Editing a nanobody against N-acetylglucosaminylphosphatidylinositol deacetylase

The target is N-acetylglucosaminylphosphatidylinositol deacetylase from the Terrabacteria group.

Target sequence: MNVLVFAAHPDDEIIGVGGTIAKHVEQGDDVHVVILAEGKSSRSKEYRELDLEVKSLSYKETEGACTTLGVTSFVRLDFPDNRLDTLPLLDVVKEIEEHINKINPTIIYTQYGGDINIDHTVVYRAVMTATRPLPNSNIKWVFAYETLSSTEWNYNEKDKFLPNYFVNIEEHLETKLNAMKHYESELREFPHPRSIEAMKHNAFVWGAKSGYKAAEAFMLVRGTW

Starting nanobody, numbered sequentially along the chain: EVQLVESGGGVVQPGGSLRLSCAASGFAISIARMYWYRQAAGIERELIASIEAGGDTYYVDSVKGRFTISRDNSENTMYLQMNSLRAEDTGLYYCARWTGYMKIGDESEFYWGQGTLVTVSS

Backbone model:
Amino acid sequence: MNVLVFAAHPDDEIIGVGGTIAKHVEQGDDVHVVILAEGKSSRSKEYRELDLEVKSLSYKETEGACTTLGVTSFVRLDFPDNRLDTLPLLDVVKEIEEHINKINPTIIYTQYGGDINIDHTVVYRAVMTATRPLPNSNIKWVFAYETLSSTEWNYNEKDKFLPNYFVNIEEHLETKLNAMKHYESELREFPHPRSIEAMKHNAFVWGAKSGYKAAEAFMLVRGTW
Amino acid sequence: EVQLVESGGGVVQPGGSLRLSCAASGFAISIARMYWYRQAAGIERELIASIEAGGDTYYVDSVKGRFTISRDNSENTMYLQMNSLRAEDTGLYYCARWTGYMKIGDESEFYWGQGTLVTVSS
Repeated sequence: MNVLVFAAHPDDEIIGVGGTIAKHVEQGDDVHVVILAEGKSSRSKEYRELDLEVKSLSYKETEGACTTLGVTSFVRLDFPDNRLDTLPLLDVVKEIEEHINKINPTIIYTQYGGDINIDHTVVYRAVMTATRPLPNSNIKWVFAYETLSSTEWNYNEKDKFLPNYFVNIEEHLETKLNAMKHYESELREFPHPRSIEAMKHNAFVWGAKSGYKAAEAFMLVRGTW
Repeated sequence: EVQLVESGGGVVQPGGSLRLSCAASGFAISIARMYWYRQAAGIERELIASIEAGGDTYYVDSVKGRFTISRDNSENTMYLQMNSLRAEDTGLYYCARWTGYMKIGDESEFYWGQGTLVTVSS
């Protein structure tokens, strides 16, 4: 199966879907990752050499993480970090549709939109539009994932992350954590929610809530079989 | 298919002005960071200016205050207004977009136009 993962920022795909990606790869699925925004970098007052070095380092982090998970391909787009809401939404949708048309996926993973980060909301909204169930669509399942240090801080009861689909990742948790370690610039110390220790404990709690030793949790937005 | 087509180059005297255009197709420039590079004979391409999707601009010191990058999203076209031109501004001018596409083990690339020649001479 072709699996397509959308993430607003570098590392979101690991935090939300890293164990599930490794599980898909183990099962012989082709996983493709699209990261829409540039990673958080200081706004450079200087021109191209500094900017290119930052991009090169950020790309190497993503390449290392994706290689660890066994991802087939990844794309790093250069949308403005933390400012995706400044882009015409239709233009974001068209970009996402281009990747959907190229990959022809059966499974889509995207960030959940009930989140304190506007970029996650924009990506979710754009993916929902791009995956609308038109005739001849190959898309069967659309999942939304949580992003630690963002989704859990959305206290709006109307759009809270309420997972209804759990993936057993007991055998894939270490691969997920090792992939996250490639994002050296994004690592945080416990008790930060993006710390390796917090990610591990979060997987154990989702596991306990779903009958597994470790799990990743999703909202199944739409499924057709 | 992504395509970038530059135009507006020509011969101009020192102190003169030119406006370059970069017509884009296959993507919306409203959502991309776009770049201007120039290449003098026998030298590697050098970045001279960029514009972010949100409109923020960057210029190298040698052109700052003389060149202005802008875009018209409705025409899907980026511009470079070049004022107070100097002999050292002579070269091929390219517009570019970062491809963003990487396969595991592949190098990332820019999409490039074919270039437009600017000659500043007496």

However plausible they look, all structures and binding effects here are computed predictions, not measurements.

The first mutant carries D56S in the nanobody's CDR2 and I104V in CDR3. The parent, meaning the best design so far, is the starting sequence, which has no reliable pose and so no assignable contacts. When these edits are introduced, predicted binding declines. The mutant also lacks a reliable pose, leaving the cause unknown.

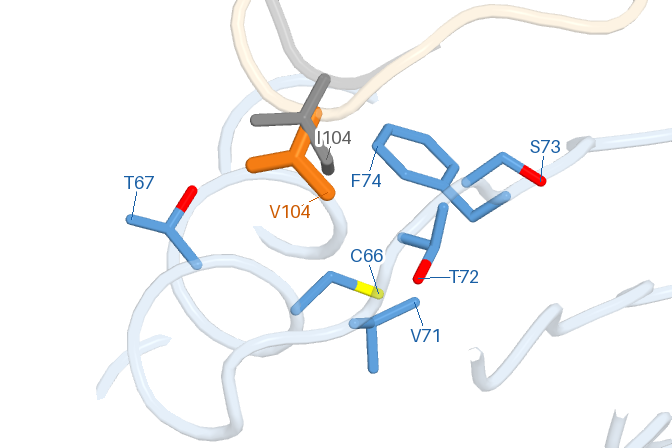
Binder edit I104V with target C66, T67 and V71 to F74; close-ups show the old side chain in gray, the new in orange and target residues in blue. Throughout, dashed lines are the polar contacts of just the one model drawn; only those that persist from model to model count as bonds in the text.

Next come G105S and S108R, both at CDR3 positions with unknown partners. This mutant shows diminished binding in the prediction. It gives up a flexible glycine and gains a positive charge, but no dependable structure shows whether either matters.

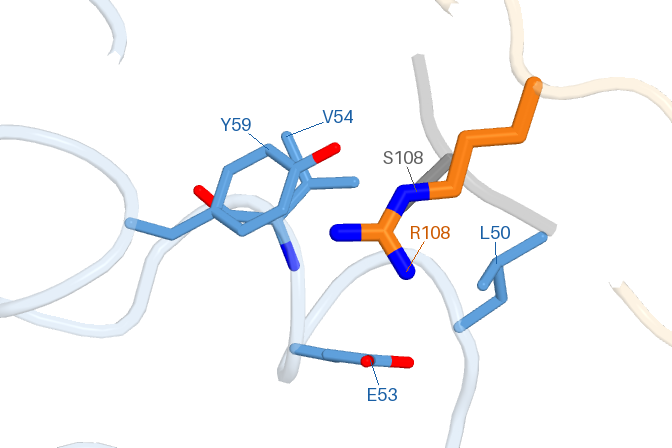
Binder edit S108R with target L50, E53, V54 and Y59.

D56Q removes a charge from CDR2, while W98E replaces a CDR3 aromatic ring with an acid. The pair is expected to weaken the complex. Losing tryptophan's broad packing surface could be costly, though the two effects cannot be separated.

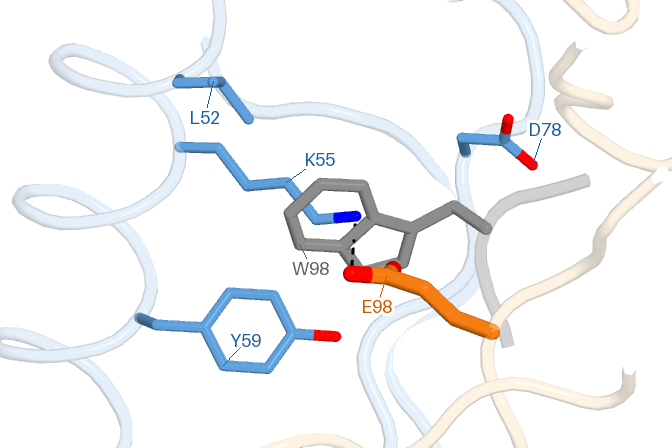
Binder edit W98E with target L52, K55, Y59 and D78.

R33Y alone exchanges a CDR1 arginine for tyrosine. When it enters the parent, modelled binding declines. No contacts can be trusted, but this isolated edit suggests that arginine's charge or reach is useful here.

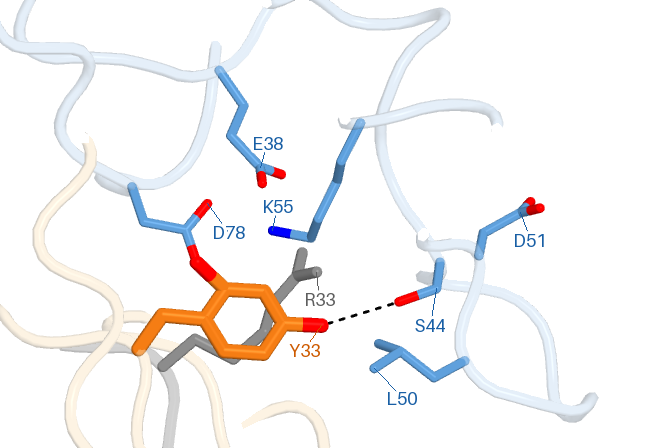
Binder edit R33Y with target E38, L50, D51 and D78.

In CDR2, E52D shortens an acid and G54Y puts a ring where there was no side chain. The mutant's predicted binding is diminished. Reduced reach or a less flexible loop might be responsible, but its placement is too uncertain to tell.

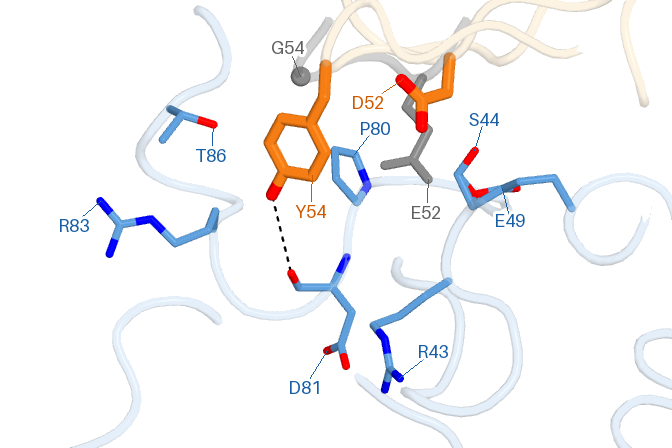
Binder edits E52D and G54Y with target R43, E49, P80 and R83.

A53D adds an acid to CDR2, and W98A trims the CDR3 tryptophan to a methyl group. Together they are expected to weaken the complex, and the pose remains unresolved. Both replacements of binder W98 accompany a decline, hinting that the ring is useful, although neither is tested alone.

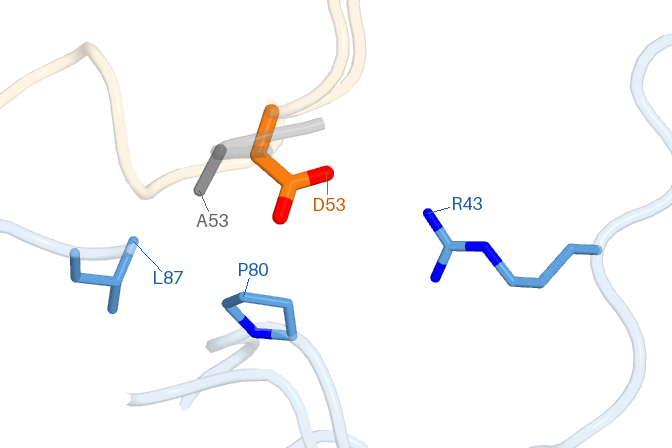
Binder edit A53D with target R43, P80 and L87.

R33Y is now paired with T99D in CDR3. When both are introduced, computed binding falls, again without a credible pose. Since R33Y is unfavorable alone, this says little about T99D.

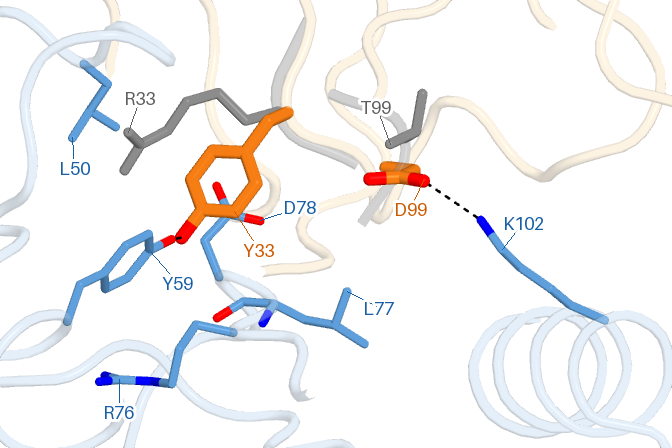
Binder edits R33Y and T99D, with the old binder laid onto the new pose, near target L50, Y59, R76 and D78.

S30E and R33H together make CDR1 more negative. This mutant also has diminished predicted binding. There are no reliable contacts to explain it, but the result fits a preference for arginine at binder position 33.

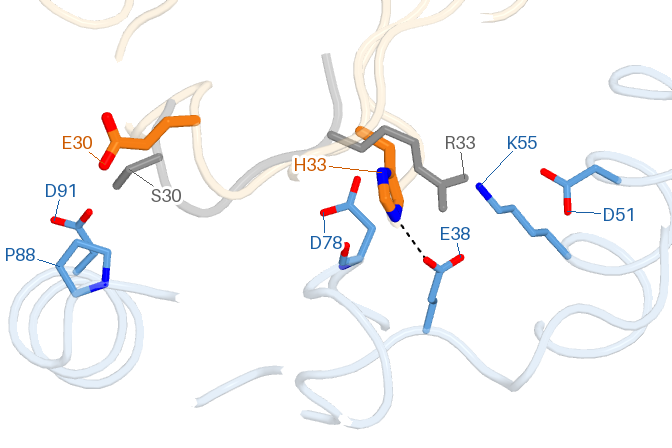
Binder edits S30E and R33H with target E38, D78, P88 and D91.

R97Y and G100F place two aromatic rings in CDR3. They are expected to leave the complex about as stable as before. No clear binding mode emerges, and the starting sequence remains the parent.

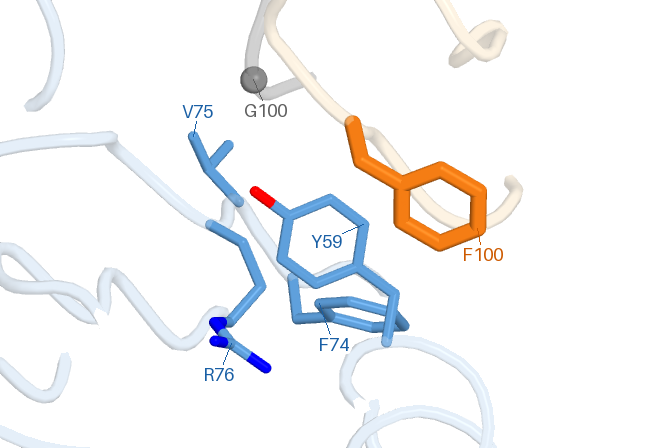
Binder edit G100F with target Y59, F74, V75 and R76.

E109L replaces a CDR3 glutamate, whose partners are unknown, with leucine. When it is introduced, predicted binding improves greatly. The nanobody now adopts a well-defined pose, with its L109 against L52 in a target helix. Leucine probably suits this nonpolar contact, where a carboxylate would pay for shedding water. This mutant becomes the parent.

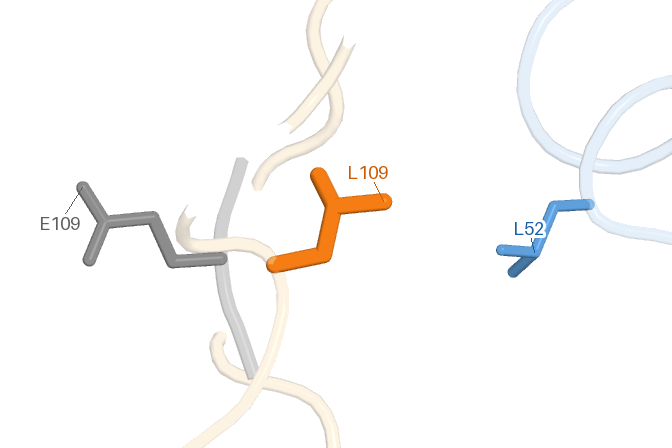
Binder edit E109L with target L52.

The next mutant combines R33Y with D106K in CDR3. In the parent, binder R33 forms salt bridges with target E38 and E49 and lies against the latter, while binder D106 makes no lasting contact. Predicted binding is sharply diminished, and the parent is kept. The defined pose disappears, plausibly because tyrosine cannot replace those salt bridges, though D106K may contribute.

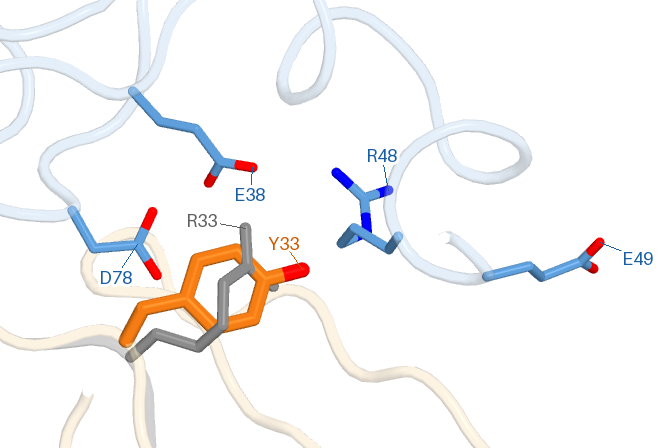
Binder edit R33Y with target E38, R48, E49 and D78.

G26N in CDR1 and I104D in CDR3 alter residues that have no persistent contact with the target. The pair is expected to strengthen the complex, and both edits are carried forward. Neither new residue holds a contact either, but the pose shifts. Binder Y58 now meets target R48, and binder W98 meets target R76. Binder R33 loses its salt bridge to target E49, binder L47 leaves target L50, and binder E52 trades one like-charged neighbor, target E49, for another, E38. The benefit seems indirect and cannot be assigned to either edit.

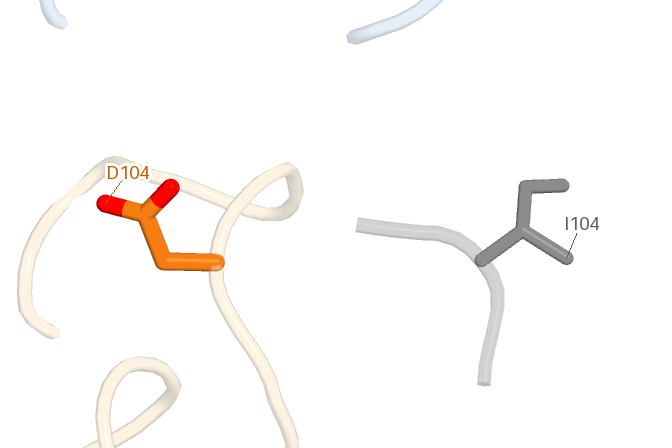
Binder edit I104D, with the old binder laid onto the new pose and no target residue close enough to draw.

S30L and D56W come next. In the parent, binder S30 rests against target P88 and hydrogen-bonds to target D91, while binder D56 only grazes target R83. When the edits are introduced, modelled binding declines steeply, so neither is kept. L30 still touches target P88 but loses the hydrogen bond, W56 merely brushes target R83, and binder A28 loses contact with target D91. The lost contacts or poorly accommodated bulk might contribute, but the cause is not isolated.

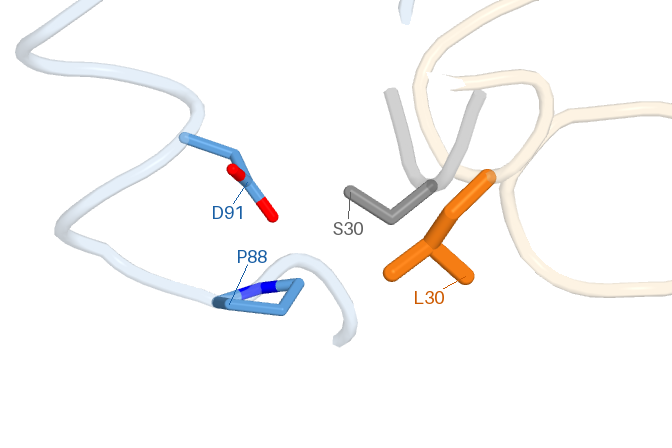
Binder edit S30L with target P88 and D91.

D56I is then combined with T99N. Binder D56 has only its glancing contact with target R83, and binder T99 just reaches target V75. This mutant shows greatly enhanced predicted binding and becomes the parent. I56 packs against target R83, while N99 has no consistent partner. Binder L47 and Y58 both gain contact with target L50, although binder R33 comes close to the like-charged target R83. Binder A28 and S30 lose their contacts around target P88 and D91, so those appear dispensable.

Isoleucine may fit the nonpolar stem of target R83 better than polar aspartate, serine and glutamine or bulky tryptophan. Every edit at binder position 56 has a companion, however, and T99N may share the credit.

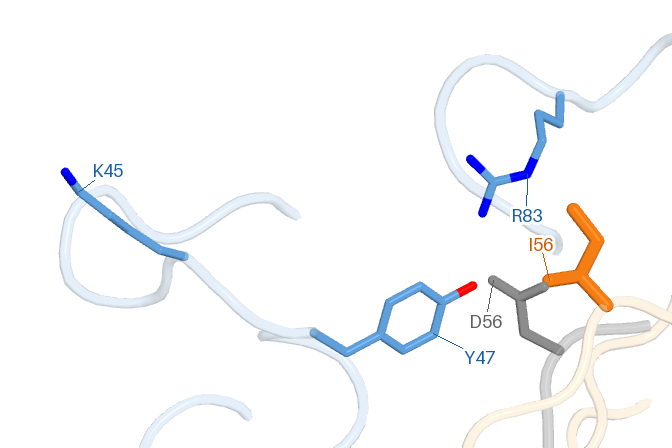
Binder edit D56I with target K45, Y47 and R83.

The best design overall carries G26N, D56I, T99N, I104D and E109L, and is predicted to bind far better than the start.

Final sequence: EVQLVESGGGVVQPGGSLRLSCAASNFAISIARMYWYRQAAGIERELIASIEAGGITYYVDSVKGRFTISRDNSENTMYLQMNSLRAEDTGLYYCARWNGYMKDGDESLFYWGQGTLVTVSS

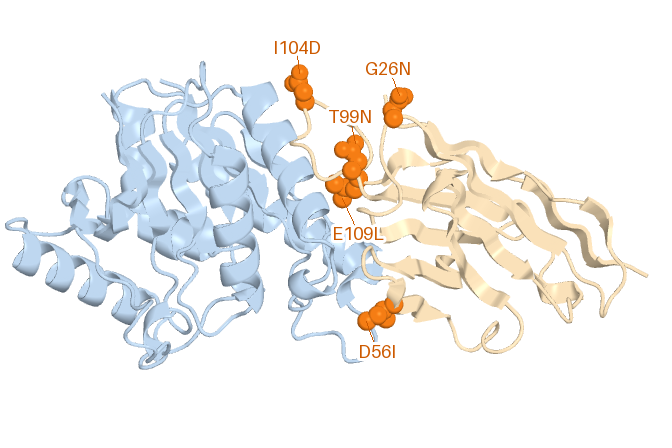
The whole final complex, with the target pale blue, the binder pale orange and side chains that differ from the start as orange spheres.

The predictions favor a CDR3 that offers nonpolar side chains to the target's helical surface and backbone hydrogen bonds to its strand. Leucine at binder position 109 is the one gain traced to a single edit. In the final model it lies against target S56 and Y59, while binder F110 covers target L52 and K55. The large ring of binder W98 spans target K55, Y59, R76 and D78. Binder G100 and M102 pair with the backbone of target R76 and F74, respectively, and binder Y101 and K103 hydrogen-bond to target Y59.

Around this core, the models favor complementary charges: binder R33 with target E38, binder R97 with target D78, and binder E52 with target R83. They also favor nonpolar or aromatic packing, with binder I56 on target R83 and binder L47 and Y58 on target L50. They argue against glutamate at binder position 109 and against replacing R33. On the weaker evidence of paired edits, they also discourage removing binder W98 or combining leucine at position 30 with tryptophan at 56.